User: The target is a helix-turn-helix protein from Eubacteriales: MENKFASRLKILRMSHRMTQDQVANYLGASRQAIANYEHGKRECGIDSLIMLSDLFGVTVDYLVGHSDEKN

The starting binder is an antibody Fv: VH: QVQLVQSGAEVKKPGSSVKVSCKASGGNTSIFIGHWVRQAPGQGLEWMGIIFTVLDTTYYNQRFKGRVTITADESTSTAYMELSSLRSEDTAVYYCAREGLDDENIGVITVWGQGTLVTVSS VL: DIVMTQTPLSLSVTPGQPASISCRSSQSVVDRYGFSRLHWYLQKPGQSPQLLIYEVSNRFSGVPDRFSGSGSGTDFTLKISRVEAEDVGVYYCMQTNRYPETFGQGTKLEIK

Predicted structure:
């Protein structure tokens, strides 16, 4: 079963014209952690999902691919 | 490598409208963050607007005061720019452009279309 | 609007000699993260613009190392260490920090 978190994180970050460092600073994580999320090597925790939802103005369902509706 | 291919040259009368299309082909065909830029004969580049397809958001240069509409259809990998109430000073080459899709050049146009000449004359 | 002012507007250079183009912005082009949103494009005769330098000093893929960019705040410079025939065209700086995004007037480079 394939989720869309990695691809949607990258698309949302770039749509907001943000670097991986900037997202990392927002989450209190390293740039490498963001790179690992975007390459599908790691997944973030629930707290980080909520923070990313707030940062990009989208639902958690959209972020993980449970819905194609951003809101 | 991705290419942006624009619709052909147009000759228009004052007061009419023009809609220029821009199709991404090859490579990654997402429009994603697309720009429109024009260049009057012998003049410099003038930014017209930007579309963020994922955010469903557009921003326009207020110099055009509501005469420009930028849209995109990601299912056909095509962006559009419509300029209404045409005047002779709108005679220009109209370029579409797209921002890079990798992390190194965030917020930077890396691909340009070939340009579309729009001539406005009576 | 941020006004981008290029000097000179035209220059004629003997092949092999250096060239320098200045770009000055009316307001800071530094974003809230400290990155300067200042880029350089070359439009060769009869062609669409192409990216040379992004974020002040980073050469785009395939751009020769004789091109370099520098500057900070509101003052930026593009240098060509040794001009070659294929460098002919119009050079534009562009800021992408504030809407509307804006270009300089262009600097036409010709070969003597």
């Amino acid at each position: 079963m394939e989720n869309k978190f990695a691809s949607r994180l990258k698309i949302l970050r770039m749509s907001h014209r943000m670097t991986q460092d900037q997202v990392a600073n927002y989450l209190g994580a390293s740039r490498q952690a963001i790179a690992n999320y975007e390459h599908g090597k790691r997944e973030c925790g629930i707290d980080s999902l909520i923070m990313l939802s707030d940062l990009f103005g989208v639902t958690v369902d959209y972020l993980v691919g449970h819905s194609d509706e951003k809101n | 490598q991705v290419q942006l291919v624009q619709s052909g040259a147009e000759v228009k009368k004052p007061g009419s409208s023009v809609k220029v299309s821009c199709k991404a082909s090859g490579g990654n065909t997402s429009i994603f963050i697309g720009h429109w830029v024009r260049q009057a004969p012998g003049q410099g580049l003038e930014w017209m607007g930007i579309i963020f397809t994922v955010l469903d958001t557009t921003y326009y240069n207020q110099r055009f005061k509501g005469r420009v509409t930028i849209t995109a259809d990601e299912s056909t990998s095509t962006a559009y720019m419509e300029l209404s109430s045409l005047r002779s000073e709108d005679t220009a080459v109209y370029y579409c452009a797209r921002e890079g899709l990798d992390d190194e050049n965030i917020g930077v146009i890396t691909v340009w279309g070939q340009g579309t000449l729009v001539t406005v004359s009576s | 609007d941020i006004v981008m002012t290029q000097t000179p507007l035209s220059l004629s250079v003997t092949p092999g000699q250096p060239a320098s183009i200045s770009c000055r912005s009316s307001q800071s082009v530094v974003d809230r993260y400290g990155f300067s949103r200042l880029h350089w494009y070359l439009q060769k005769p009869g062609q669409s613009p192409q990216l040379l330098i992004y974020e002040v000093s980073n050469r785009f893929s395939g751009v020769p190392d004789r091109f370099s960019g520098s500057g900070s705040g509101t003052d930026f410079t593009l240098k060509i260490s040794r001009v070659e025939a294929e460098d002919v065209g119009v050079y534009y700086c562009m800021q992408t920090n504030r809407y509307p995004e804006t270009f300089g007037q262009g600097t036409k480079l010709e070969i003597k």

Where do they meet?

Model: On a mostly helical surface around target Arg17, which sits in a loop. HC and LC mark the antibody's heavy and light chains, each numbered sequentially; residues without either label are the target's. HC Phe32 lies against Ile11, Met14 and Ser15, while HC Glu99 and LC Glu101 form salt bridges with Arg17. All structures and changes in binding here come from computation, not measurement. Each step modifies the template, meaning the best design so far.

User: What happens with HC I50Y, HC E99K and LC Y99R?

Model: They are predicted to weaken binding greatly, so the template stays. HC Glu99 in CDR-H3 pairs with Arg17, which the other two original residues only graze. The variant has no reliable pose. Adding two positive charges beside an arginine plausibly causes repulsion, though no replacement is tested alone.

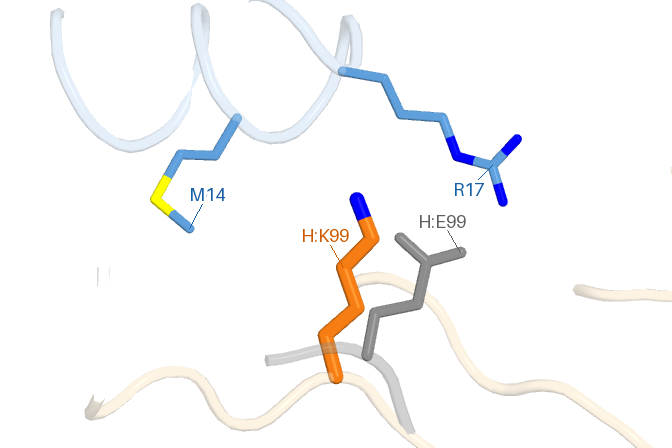
HC E99K overlaid on the template's pose near target Met14 and Arg17, with the old side chain gray, the new one orange and target residues blue. Dashes in these pictures mark polar contacts in a single prediction; only those that persist from model to model count as bonds in the text.

User: What about HC H35R and L55V with LC D31E and E101R?

Model: Predicted affinity is far lower, and the set is dropped. HC Leu55 originally rests on Ser15 and His16, and LC Asp31 brushes Gln22. The model cannot place the variant with confidence. Charge may again matter: arginines replace both LC Glu101, a salt-bridge partner of Arg17, and nearby HC His35.

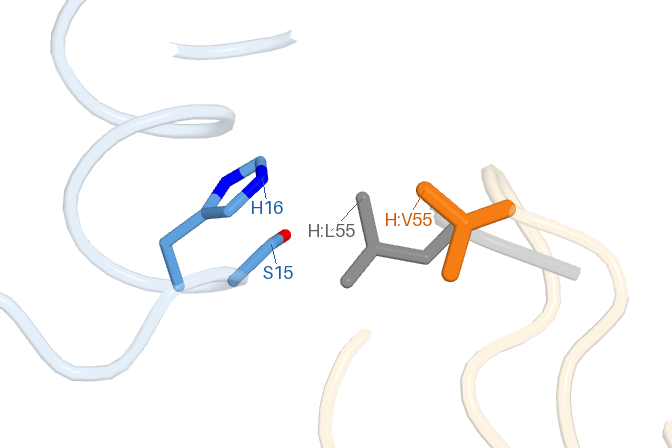
HC L55V overlaid on the template's pose, beside target Ser15 and His16.

User: And HC L101I alone?

Model: Predicted binding is essentially unchanged, and the template keeps leucine. This CDR-H3 residue lightly touches Lys10 and Met14, whereas isoleucine grazes only Met14. Elsewhere, HC Ile33 gains contact with Ser15 and HC Ile106 with Thr19. The two similarly sized hydrophobic side chains seem interchangeable here.

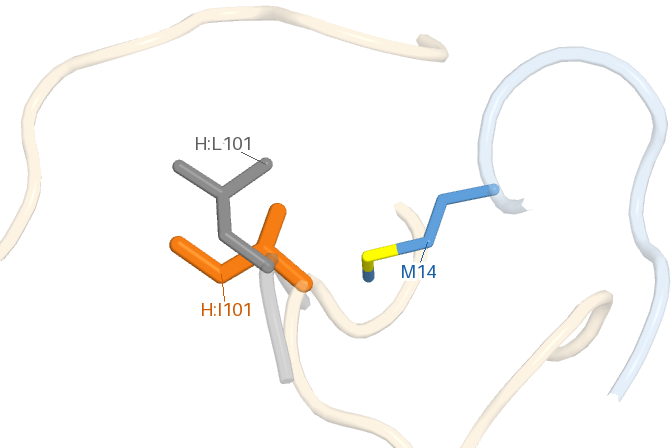
HC L101I beside target Met14.

User: How does a step with HC I31F and F32N plus LC Y33F and T96S fare?

Model: It gives a predicted gain and becomes the template. In CDR-H1, HC Asn32 gives up phenylalanine's packing, but the pose shifts so that HC Ile33 meets Ile11 and Met14. HC Phe52 trades Arg17 for Ile11, and HC Leu55 leaves Ser15 and His16. In CDR-L1, LC Phe33 keeps tyrosine's contact with Gln22 and adds Asp21. HC position 31 still makes no lasting contact, and LC position 96 still only skims Arg17. The rearranged hydrophobic packing may help, but the credit belongs to the whole set.

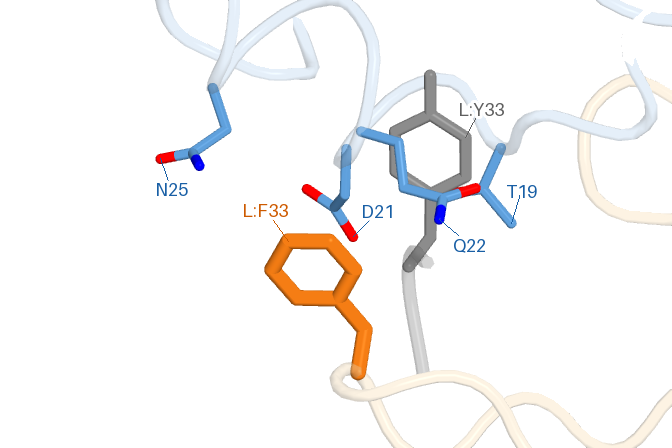
LC Y33F near target Thr19, Asp21, Gln22 and Asn25, with the old binder overlaid on the new pose.

User: What does HC I106G do?

Model: The calculation disfavors it, so isoleucine stays. That CDR-H3 side chain nestles against Met14, Arg17 and Met18, while glycine merely brushes Thr19. The pose moves and some contacts form elsewhere, but HC Ile33 and HC Phe52 both lose Ile11, and HC Leu55 loses Leu12. Isoleucine's nonpolar bulk probably helps seat the antibody against the methionines.

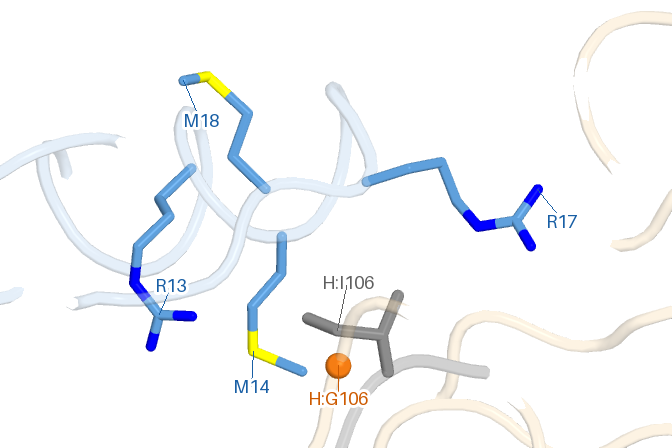
HC I106G with target Arg13, Met14, Arg17 and Met18.

User: Suppose HC F52V and I106D come with LC D31H and Y99D?

Model: By the model, that variant is much less likely to bind, and it is set aside. In the template, HC Phe52 covers Ile11 and Ser15, and LC Tyr99 leans on Arg17 while hydrogen bonding to the Ser15 backbone. LC Asp31 makes only glancing contacts. No dependable pose emerges, perhaps because two aromatic rings disappear and HC Asp106 brings a charge to the methionines.

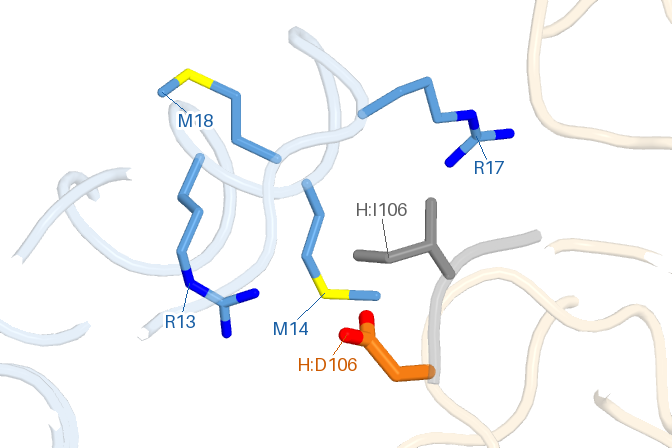
HC I106D overlaid on the template's pose, near target Arg13, Met14, Arg17 and Met18.

User: And HC F52S by itself?

Model: It brings a large predicted loss, leaving the template as it is. Serine is small and polar, so it presumably cannot replace this CDR-H2 ring against Ile11 and Ser15. This single replacement is enough to leave the model without a convincing complex.

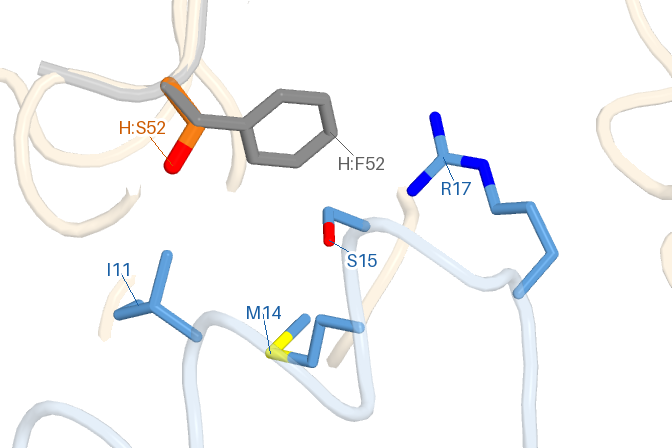
HC F52S overlaid on the template's pose, near target Ile11, Met14, Ser15 and Arg17.

User: What comes of HC N105D with LC E55D and E101D?

Model: Predicted affinity is higher, and all three enter the template. LC Asp101 in CDR-L3 keeps the Arg17 salt bridge with a shorter side chain. Arg17 gains a backbone hydrogen bond with LC Ser96 and loses its bridge to HC Glu99. HC position 105 still grazes Met14, and LC position 55 still has no stable contact. The shorter acid may settle Arg17 against the light chain, although its effect is not isolated.

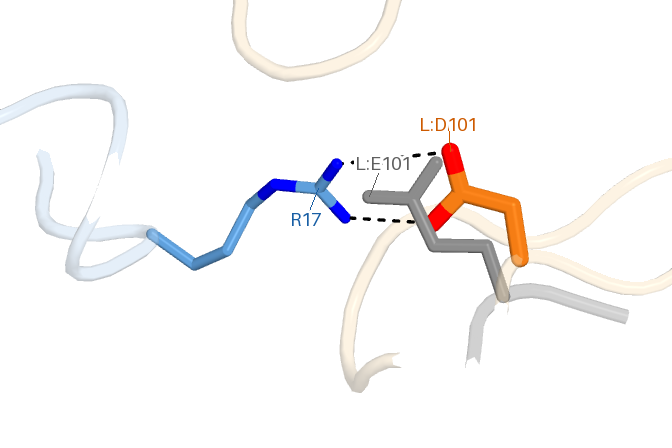
LC E101D beside target Arg17.

User: How about HC Y59R and I106F with LC R37P and S96E?

Model: These are strongly disfavored by the calculation, and none is kept. Beforehand, HC Ile106 contacts Arg17 and Met18, LC Ser96 bonds with Arg17, and the other two hardly reach the target. The variant's placement is uncertain. Larger side chains could crowd Arg17, or proline could distort CDR-L1.

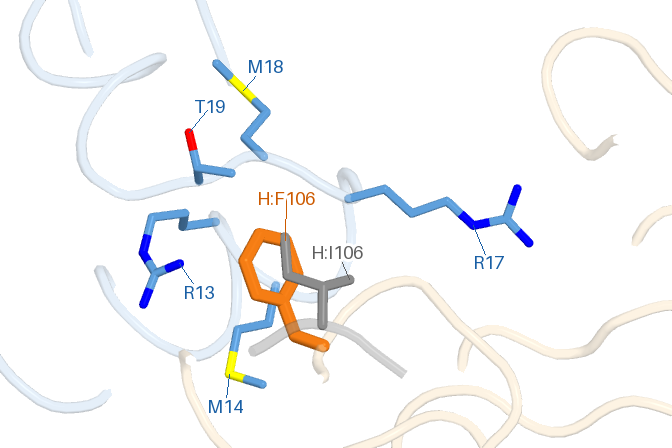
HC I106F with target Arg13, Met14, Arg17, Met18 and Thr19.

User: What follows from HC L101D with LC D55E and S96T?

Model: Binding is predicted to weaken sharply, so the template holds. HC Asp101 retains leucine's backbone hydrogen bond with Lys10 but loses its packing against Met14. Both LC replacements restore starting residues without altering their contacts. A carboxylate beside nonpolar Met14 is therefore the likeliest cause, though an unproven one.

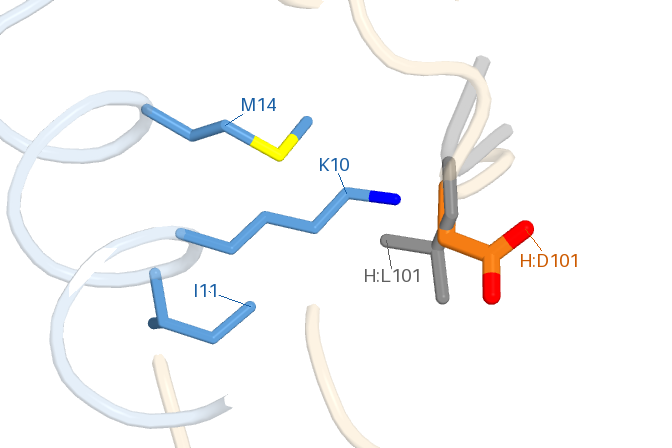
HC L101D with target Lys10, Ile11 and Met14.

User: What about HC G107V?

Model: The result is a large predicted loss, and glycine remains. It has no persistent target contact, yet valine leaves no trustworthy pose, so contacts do not explain this. CDR-H3 may need glycine's small size or backbone freedom.

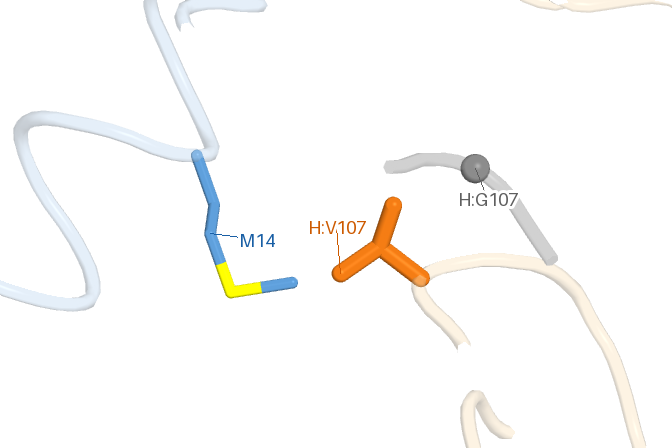
HC G107V overlaid on the template's pose, near target Met14.

User: And HC Y59L and E104W together with LC Y99W?

Model: This step is predicted to strengthen binding and is carried forward. HC Trp104 in CDR-H3 lies against Arg31, which glutamate scarcely reaches; a broad aromatic face often suits arginine. HC Leu59 loses tyrosine's faint contact with Ser15. LC Trp99 preserves the Ser15 backbone bond and Arg17 packing, but lacks tyrosine's hydrogen bond to Arg17. HC Asp103 also loses a backbone hydrogen bond with Arg13. The new packing may outweigh these losses.

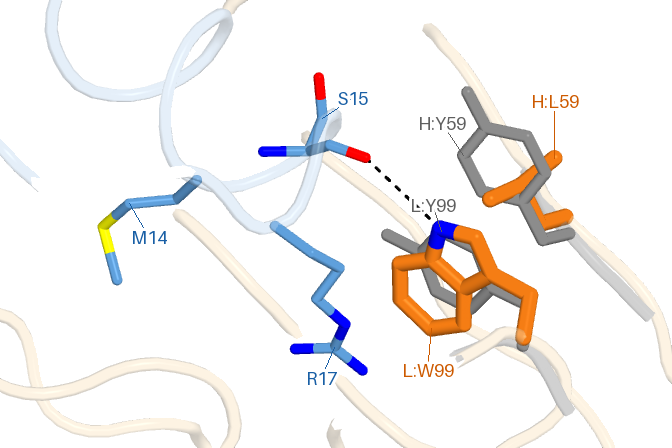
LC Y99W and HC Y59L with target Met14, Ser15 and Arg17.

User: What does LC W99Y do to that template?

Model: The calculation favors it, so tyrosine returns to the template. It keeps tryptophan's contacts and recovers the hydrogen bond to Arg17, probably through its hydroxyl. This implies that the previous gain comes from the two HC replacements as a pair, despite LC Trp99.

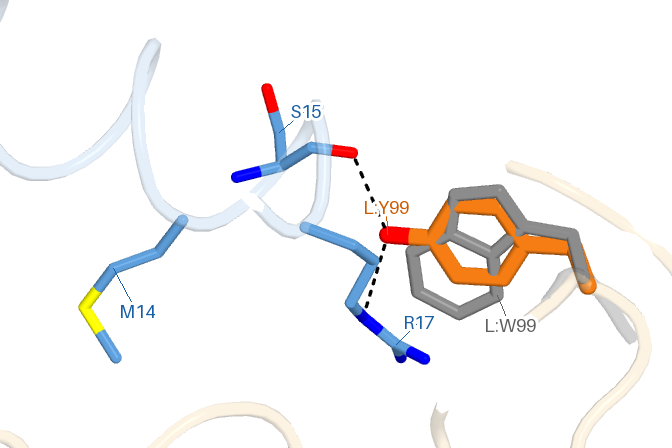
LC W99Y with target Met14, Ser15 and Arg17.

User: How do HC F52S, V54E and D103S fare?

Model: Predicted affinity is much lower, and they are discarded. In the template, HC Val54 contacts Ser7, Arg8 and Ile11, while HC Asp103 bridges to Lys10 and hydrogen bonds with Gln20 and His39. No clear pose remains. Removing the HC Phe52 ring is very costly alone in an earlier template, so the other two replacements cannot be judged separately.

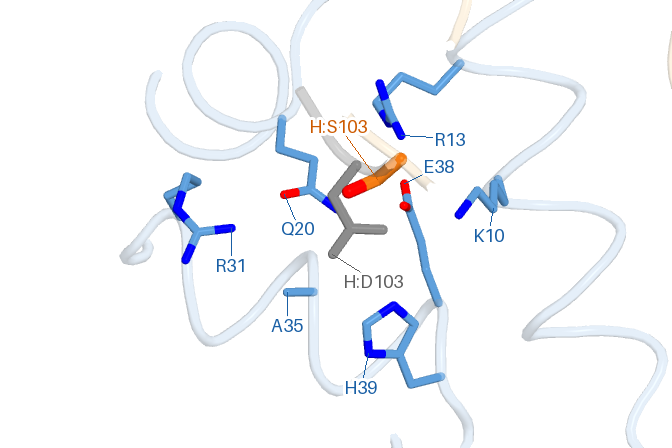
HC D103S overlaid on the template's pose, with target residues including Lys10, Gln20, Glu38 and His39.

User: What about HC F52R, W104E and I106V?

Model: The model makes this variant far less likely to bind, so the template stands. The replacements put a charge where HC Phe52 meets Ile11, remove the ring on Arg31, and trim the side chain on Met14 and Arg17. Lost packing is a reasonable explanation, but with no credible pose, valine's own effect is unknown.

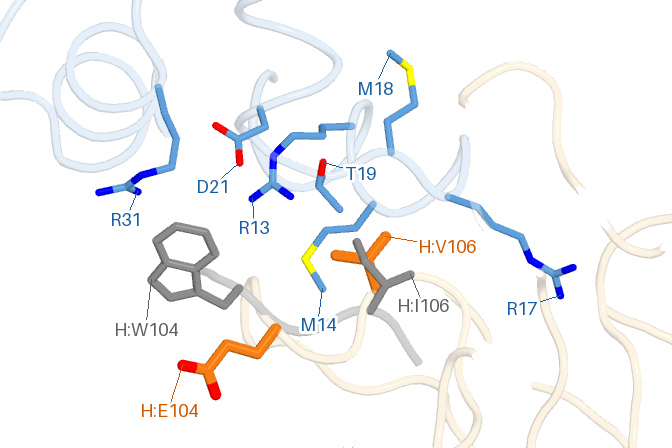
HC I106V and W104E with target residues including Met14, Arg17, Met18 and Arg31.

User: And HC I33L, L101Y and D105A?

Model: They are predicted to weaken binding and are not adopted. HC Leu33 keeps Met14 but loses Ile11. HC Tyr101 only skims Lys10, without leucine's backbone bond or Met14 packing, and HC position 105 still grazes Met14. Elsewhere, HC Asp103 loses its bonds to Gln20 and His39, and HC Trp104 leaves Arg31. New contacts, including a restored bridge from HC Glu99 to Arg17, apparently fail to compensate.

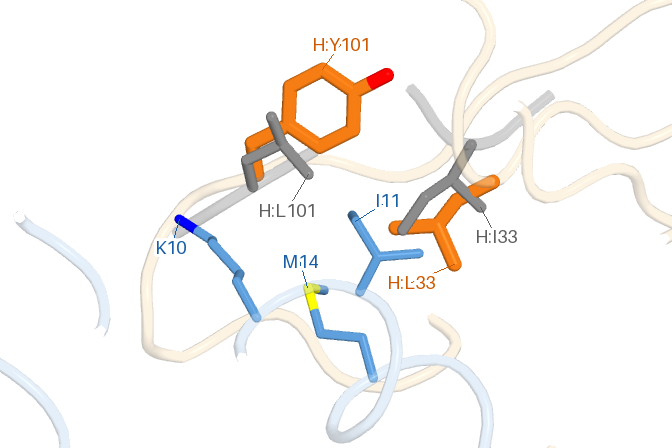
HC I33L and L101Y with target Lys10, Ile11 and Met14.

User: What happens with HC S30D, F52S, D103S and W104E?

Model: There is a large predicted loss, and the template is retained. HC Ser30 has no regular target partner, but the others supply packing on Ile11 and Ser15, the Lys10 salt bridge, and the Arg31 contact. The variant cannot be placed reliably, as with every replacement of HC Phe52 tried.

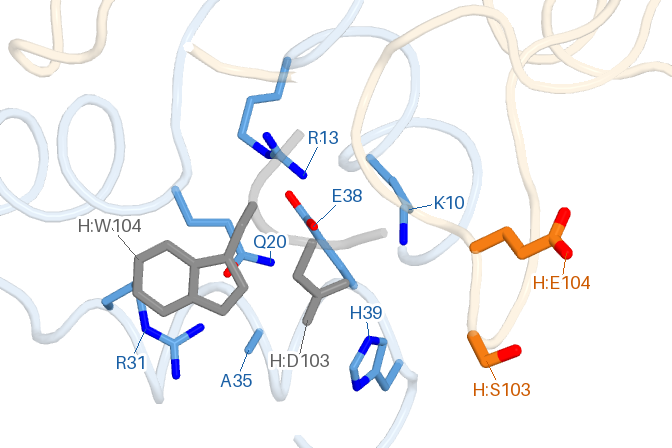
HC D103S and W104E overlaid on the template's pose, with target residues including Lys10, Gln20, Arg31 and His39.

User: Which design is best overall?

Model: The template left by LC W99Y: VH: QVQLVQSGAEVKKPGSSVKVSCKASGGNTSFNIGHWVRQAPGQGLEWMGIIFTVLDTTLYNQRFKGRVTITADESTSTAYMELSSLRSEDTAVYYCAREGLDDWDIGVITVWGQGTLVTVSS VL: DIVMTQTPLSLSVTPGQPASISCRSSQSVVDRFGFSRLHWYLQKPGQSPQLLIYDVSNRFSGVPDRFSGSGSGTDFTLKISRVEAEDVGVYYCMQSNRYPDTFGQGTKLEIK

It carries HC I31F, F32N, Y59L, E104W and N105D, with LC Y33F, E55D, T96S and E101D. Its predicted affinity is far higher than the starting design's, and its interface is modelled with confidence.

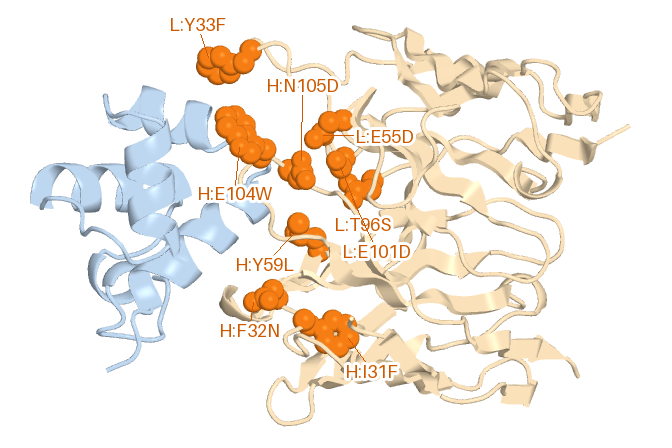
The final complex, with the target pale blue, the binder pale orange and side chains that differ from the start as orange spheres.

User: What does this target want from a binder?

Model: The predictions favor hydrophobic cover over Ile11 and Met14, supplied by HC Ile33, HC Phe52, HC Val54, HC Leu55, HC Leu101 and HC Ile106. Single replacements support a ring at HC position 52, aliphatic bulk at HC position 106 and glycine at HC position 107, while HC position 101 accepts leucine or isoleucine.

Around Arg17, they favor an acid, LC Asp101, and a hydrogen-bonding ring, LC Tyr99, with small LC Ser96 alongside. HC Asp103 pairing with Lys10, HC Trp104 against Arg31 and LC Phe33 against Gln22 and Asn25 extend the interface, though their individual contributions are untested.

The calculations argue against adding positive charges near Arg17, putting charges into the hydrophobic patch, or shrinking its main anchors to serine or glycine. Variants with larger rings at HC positions 101 or 106 are also disfavored, although only in combinations, so matching the shape appears to matter more than adding bulk.